User: How does this 92-residue minibinder sit on its target, a DNA-binding HxlR family transcriptional regulator from Bacteroidota?

Target: MDLVEPISHQACTGMLTAVGDSLYVIGGKWKLRVIVALRGGNKRFNEIQRTLDGISARVLSSELKELEMNGFVKRIVHTQSPVVVEYQITDYAGTLNEVLQALAEWGTQHRDKIRRER

Starting binder: SEEEELMLRVEDLLMEAEEEELKYIGSKEDEYDEADPEKRIEILKELMKIQLEILVRNAKKKGKSDEEIKEMVEVLTKRFEKQIEELEKELQ

Computed backbone of the complex, before any changes:
Amino acid sequence: MDLVEPISHQACTGMLTAVGDSLYVIGGKWKLRVIVALRGGNKRFNEIQRTLDGISARVLSSELKELEMNGFVKRIVHTQSPVVVEYQITDYAGTLNEVLQALAEWGTQHRDKIRRER
Amino acid sequence: SEEEELMLRVEDLLMEAEEEELKYIGSKEDEYDEADPEKRIEILKELMKIQLEILVRNAKKKGKSDEEIKEMVEVLTKRFEKQIEELEKELQ
């Protein structure tokens, strides 16, 4: 469905619902960025925090719990390390690959537009 | 496993620690990676102390029963003691 074309009321309502459902699960400042950080391999908590410049530990903990609850991230328990868990991206998070690509592409294009207008 | 599930519940309570406590734990985990076995034992003892304090404090805030708290303390303690024991074997 092309957002710049006239659409029916029913199609518009359907898109609002679908976008709302998506944002409910993966919306906000950090969730998709956590997923991107973990695409590079399993990471412990402090490694994720360092990768995501500016996130507090309390916010990161909350985001990881939500991502685990929704099936995008899982915790791997370790017995031979002071690190209790590492975080790993799940196969289901792969369903976000096209979404992440679209966001990255649009974000790059938007940044380029802002730079040209300066 | 049952032990893994219990450790995940322990981890949930540990992650509700104060920001400064979480940063301290993370820094000790980093230090552990570079440390020799004697220093690693010292770090593990320090981590065990702070994590047990956080665990009990937060479990009580959440209203966990004395029996559940005892279970969590035992599994976390056992985890640290096993690691310390393995390092002590290296020093023999």

Expert: All structures and outcomes here are predicted, not measured. The binder's helix 1 lies against target F45, V77, V84 and V85, with D12 and D16's predecessor, E16, forming salt bridges to target R75 and K65. On helix 2, E19 meets the target backbone at A57, D30 pairs with target R44 and R50, and Y32 rests on target P82. On helix 4, R79 and Q83 hydrogen-bond to the backbone of the target's H78–V84 loop.

User: Each round mutates the current lead, initially this design. Would E11K/A17S/Q51S compromise its hold?

Expert: Yes, severely, the prediction suggests. No reliable binding arrangement emerges. Binder E11 originally lies against target V84 and V85, while A17 and Q51 contribute little contact. Lysine might be repelled by target R75, but the mutations aren't separated.

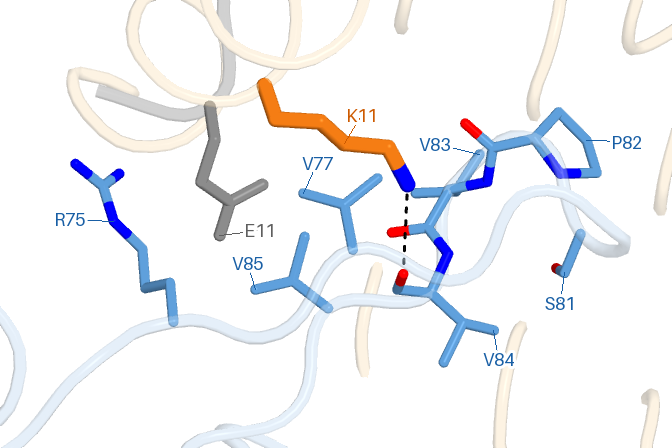
E11K near target R75, V84 and V85, with the old side chain gray, the new orange and the target blue. Only one of the repeated predictions is pictured each time, with dashes for its possible hydrogen bonds; the text goes by what most predictions agree on, which may be fewer bonds.

User: Does E16R/R79Y/E86I make it bind better?

Expert: No, predicted binding is far worse. E16R turns the salt bridge with target K65 into a meeting of positive charges, a plausible culprit. Y79 retains hydrogen bonds to the backbone of target S81 and V83, and I86 gives up only a glancing contact.

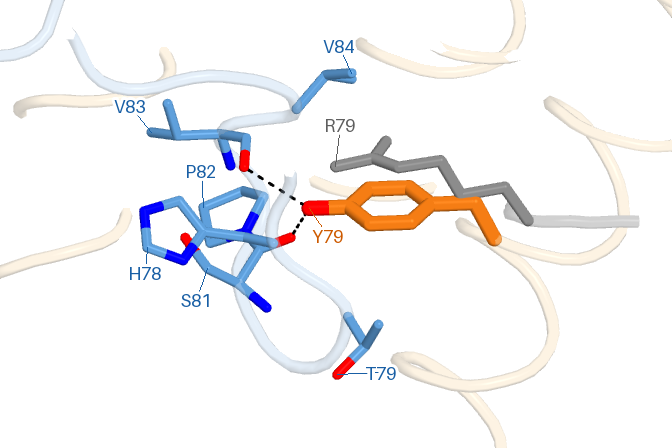
R79Y beside target H78, S81 and V83.

User: Does D30P/L47I/K82Y give better affinity than the current lead?

Expert: No, much poorer predicted affinity, with no dependable placement. Binder L47 and K82 only graze the target, whereas D30 engages target R44, N46 and R50. Proline removes that charge and may distort helix 2.

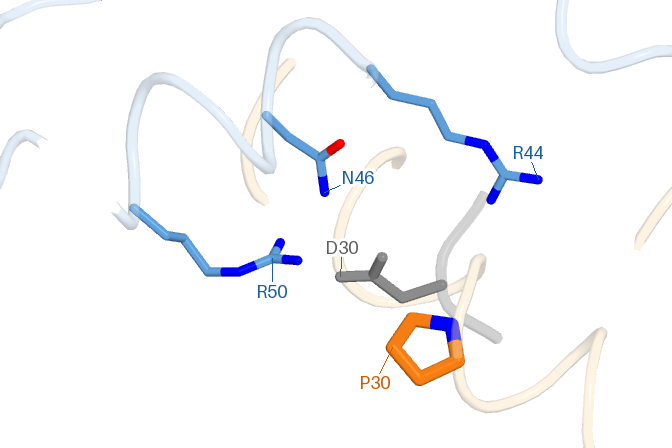
D30P beside target R44, N46 and R50.

User: Is E11H an upgrade?

Expert: Yes, a predicted upgrade, and it becomes the current lead. Histidine keeps the packing against target V84 and V85 and adds a hydrogen bond to target R75. Its polar ring seems suited to this border between greasy and charged surfaces.

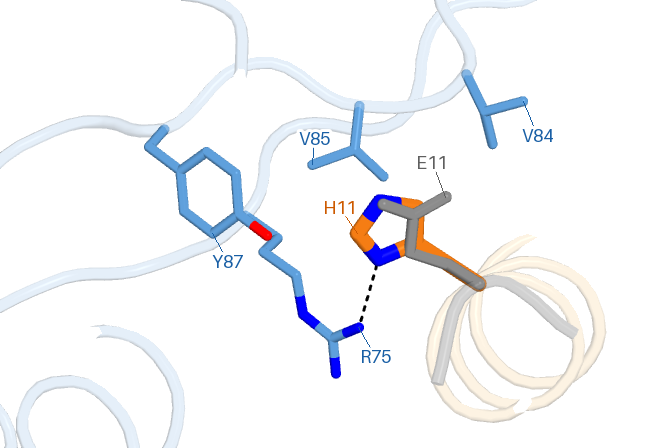
E11H among target R75, V84, V85 and Y87.

User: Does E19Y make this a weaker binder?

Expert: Yes, far weaker in the prediction. Tyrosine still touches target A57 but loses glutamate's hydrogen bond to its backbone. Ring packing apparently cannot replace that bond.

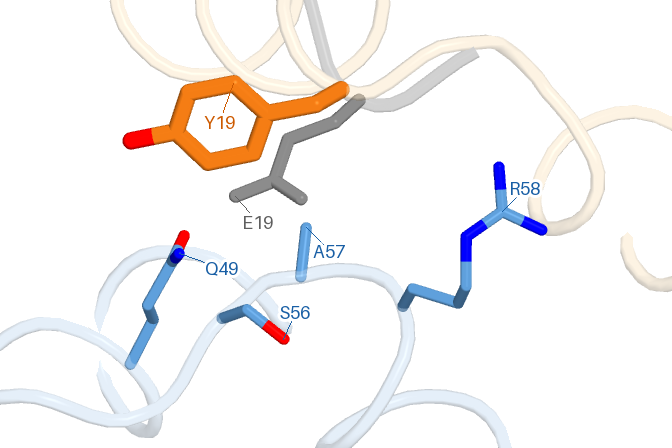
E19Y near target S56, A57 and R58.

User: Is binding worse or better with Y32Q?

Expert: Much worse, as modelled, and the binder's position becomes uncertain. Y32 covers target P82, and aromatic rings stack well on proline, so glutamine probably removes an anchor.

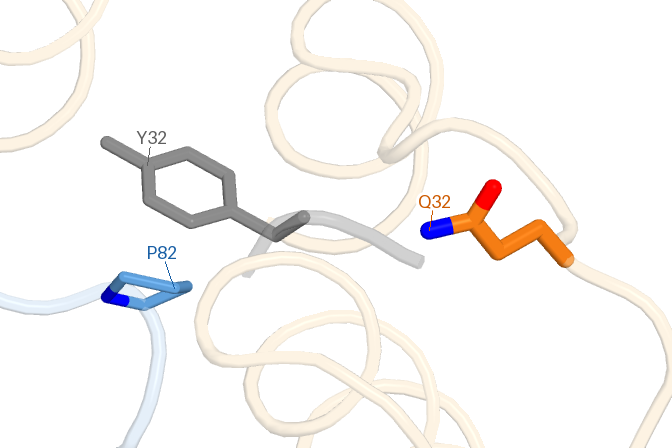
Y32Q by target P82, superimposed on the earlier design's pose.

User: Would H11L/G26L/E29S compromise the hold?

Expert: Yes, a large loss is expected, with no convincing complex. L11 cannot hydrogen-bond to target R75, L26 adds bulk where the binder backbone meets target N46, and S29 offers target V83 less surface. Any could contribute.

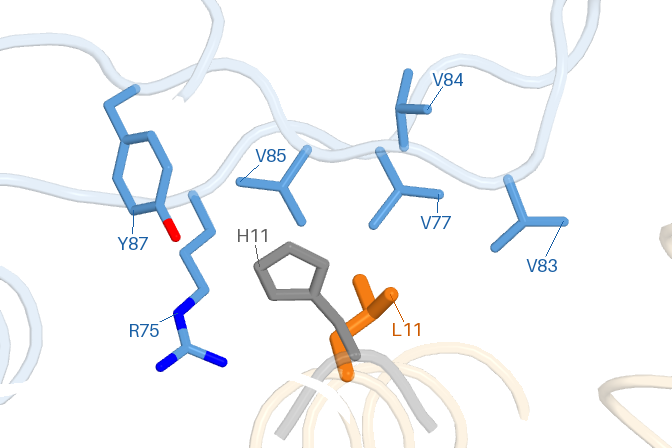
H11L near target R75, V84 and V85.

User: Quick question: does M7F/E19M/R79K improve binding?

Expert: No, computed binding falls. F7 adds contact with target V83, but M19 and K79 lose hydrogen bonds to the target backbone at A57 and H78, respectively. The extra packing seemingly fails to compensate.

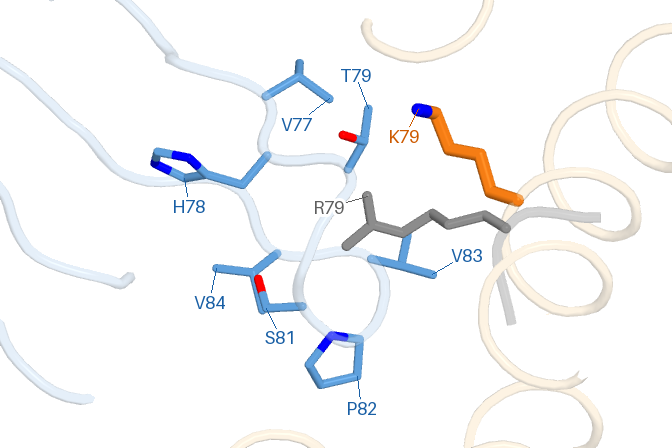
R79K beside target H78 and V83.

User: Does M15P give better affinity?

Expert: No, far poorer predicted affinity. Proline still touches target F45, but binder M7, E19 and G26 lose contacts with target V77, A57 and N46. It probably bends helix 1, disturbing the wider fit.

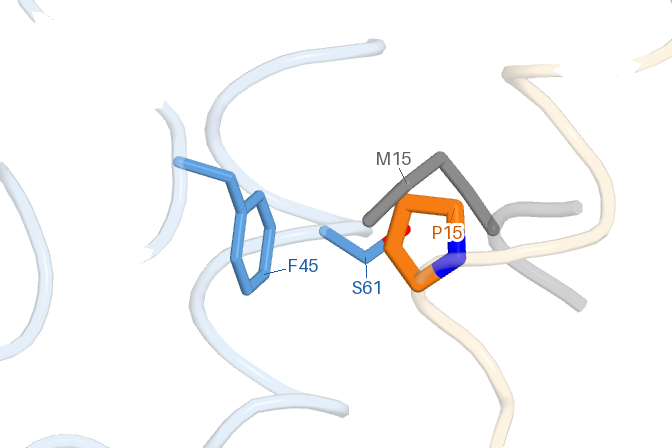
M15P near target F45 and S61.

User: Is E16D/D36S/R79Y an upgrade?

Expert: Yes, a modelled upgrade, and these mutations join H11 in the current lead. D16 preserves the salt bridge to target K65, and loop residue S36 makes no lasting contact. Y79 trades arginine's backbone bond at target H78 for bonds at S81 and V83, while nestling against target H78, T79 and V84. R79Y also appears in the unfavorable E16R combination, so keeping position 16 acidic may matter, though no mutation earns sole credit.

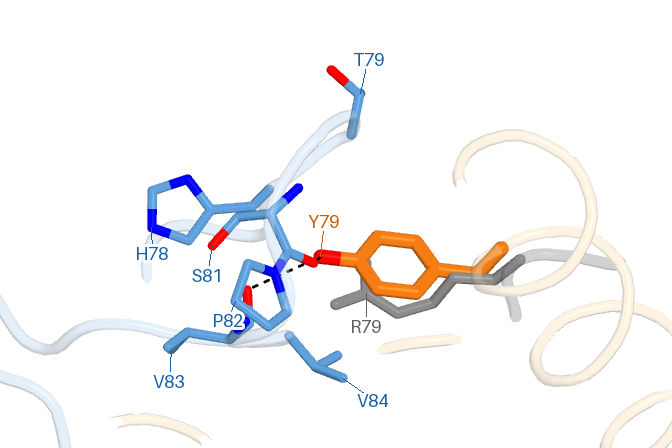
R79Y among target H78, T79, S81, V83 and V84.

User: Does L22F/E29I/Q83F weaken the binder?

Expert: Yes, it is predicted to be weaker. F22 and F83 spread over more target surface, but I29 loses the salt bridge to target R44, and F83 the backbone bond to target S81. Those polar links may outweigh the added packing.

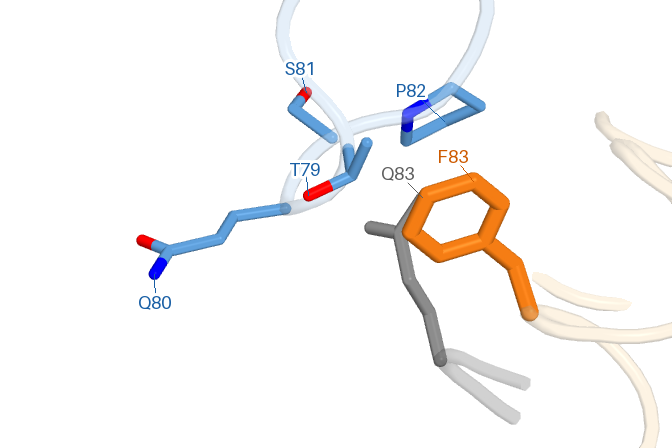
Q83F beside target T79, Q80, S81 and P82.

User: Is binding worse or better with D12E?

Expert: Far worse, by prediction. The longer acid switches from target R75 to K65, and binder L8 and H11 also lose their hydrogen bonds to R75. Aspartate's shorter reach seems to organize this patch.

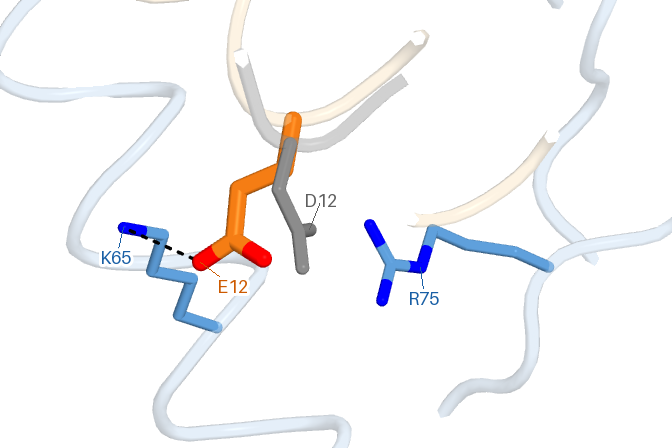
D12E with target K65 and R75.

User: Would I50K/Q51Y/Q83F compromise the hold?

Expert: Yes, the modelled hold weakens greatly. F83 again forfeits the backbone bond to target S81. K50 and Y51, on helix 3, make no persistent target contact, so the contacts don't reveal their share.

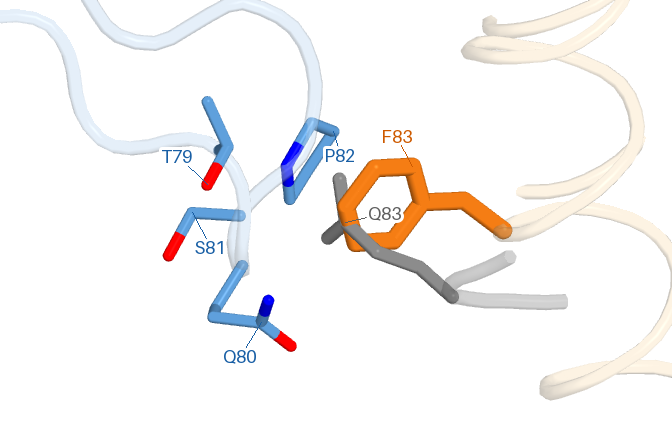
Q83F near target Q80, S81 and P82.

User: Does D30K make it bind better?

Expert: No, it is expected to bind worse. Salt bridges to target R44 and R50 give way to a positive charge beside R50, suggesting lost attraction plus repulsion. Binder E29 also loses its pairing with R44.

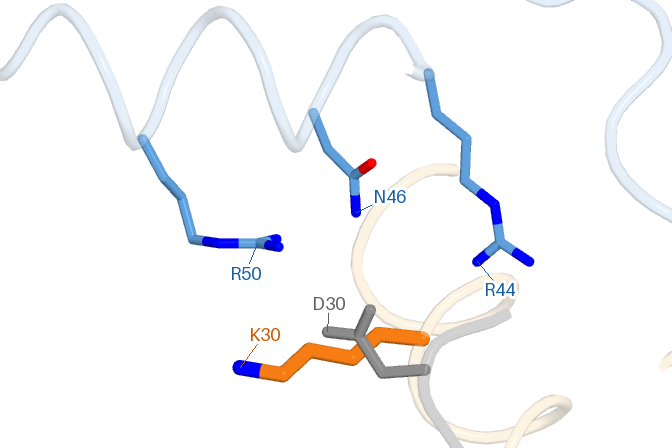
D30K with target R44, N46 and R50.

User: Does E29N/D30S/Y32W give better affinity than the current lead?

Expert: No, much poorer computed affinity. W32 still covers target P82, and S30 hydrogen-bonds to target N46 and R50, but positions 29 and 30 lose their salt bridges. Neutral groups seem poor substitutes here, although tryptophan's effect isn't isolated.

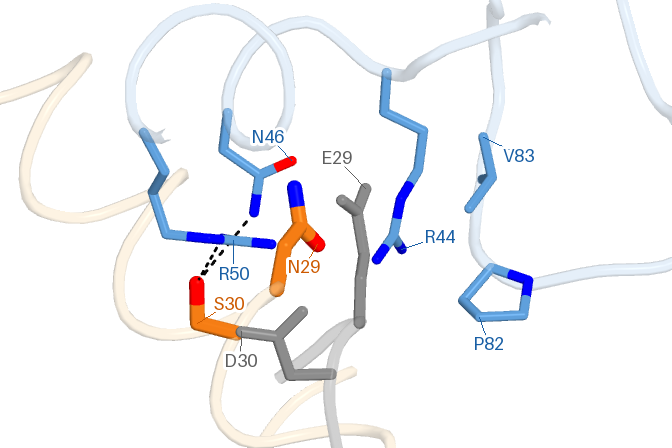
E29N/D30S near target R44, N46 and R50.

User: Is E29F an upgrade?

Expert: No, a predicted downgrade. Phenylalanine leaves target R44 and lies against P82, V83 and V84, while binder Y79 loses its bond to target S81. Besides sacrificing a salt bridge, the ring may disturb the fit around the loop.

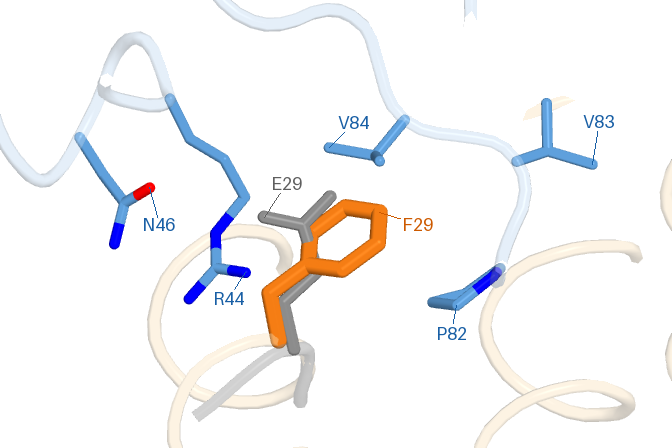
E29F near target R44, P82, V83 and V84.

User: Does G26Y make it a weaker binder?

Expert: Yes, weaker as modelled. Tyrosine reaches target F45 and N46, and its backbone bond moves from target R44 to N46. Binder D30 loses its salt bridge to R44, though D33 gains one, and E19 loses its bond to target Q49. The bulk may shift helix 2.

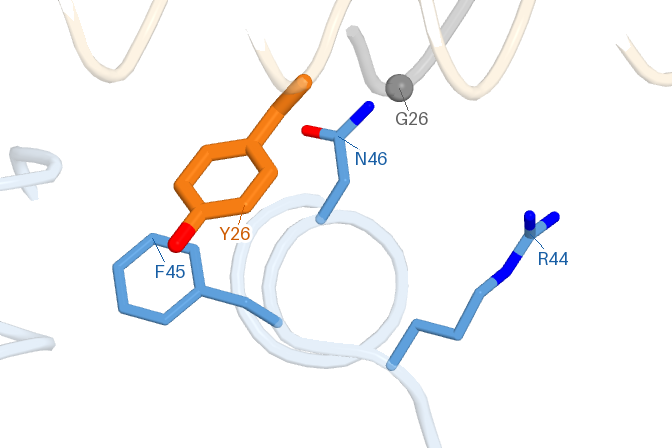
G26Y beside target R44, F45 and N46.

User: Is binding worse or better with H11M/K82L/Q83V?

Expert: Far worse in the prediction, with no trustworthy bound structure. Binder K82 is peripheral, but M11 and V83 cannot reproduce the side-chain hydrogen bonds to target R75 and S81, which may explain the loss.

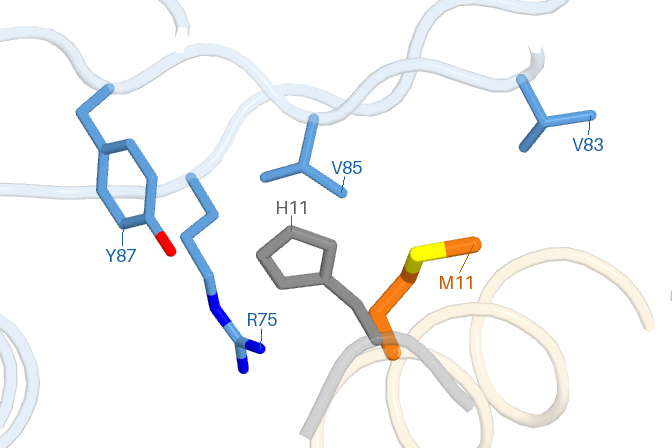
H11M near target R75, V85 and Y87.

User: Which design comes out best, and what does this target want?

Expert: The best carries E11H/E16D/D36S/R79Y and is predicted to bind far better than the start, with a confidently modelled interface.

Final binder: SEEEELMLRVHDLLMDAEEEELKYIGSKEDEYDEASPEKRIEILKELMKIQLEILVRNAKKKGKSDEEIKEMVEVLTKYFEKQIEELEKELQ

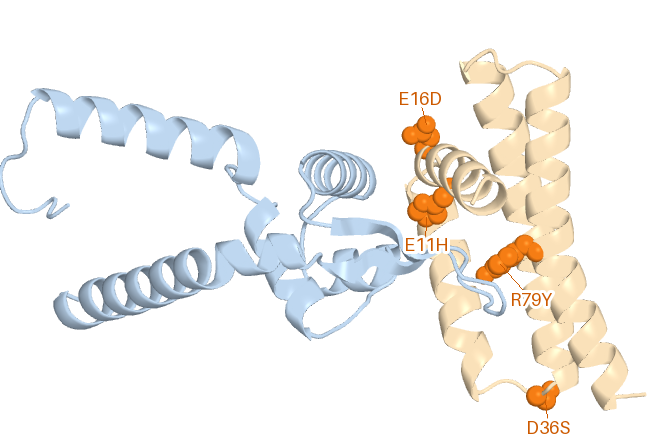
The final complex, target pale blue and binder pale orange, with the E11H/E16D/D36S/R79Y side chains as orange spheres.

The predictions favor acids facing the target's positive patches: aspartate specifically at binder position 12 for R75, an acid at 16 for K65, and E29 and D30 for R44 and R50. They favor hydrogen bonders that also pack: binder H11 at target R75, E19 at target A57, and Y79 and Q83 along the target's H78–V84 loop, although the evidence for those last two comes from combined mutations. Binder Y32 supplies a ring for target P82, while M7, L8 and M15 cover target V77 and F45.

They disfavor positive charges facing those patches, proline within the contacting helices, bulk at binder position 26, and trading a well-placed polar link for more hydrophobic surface.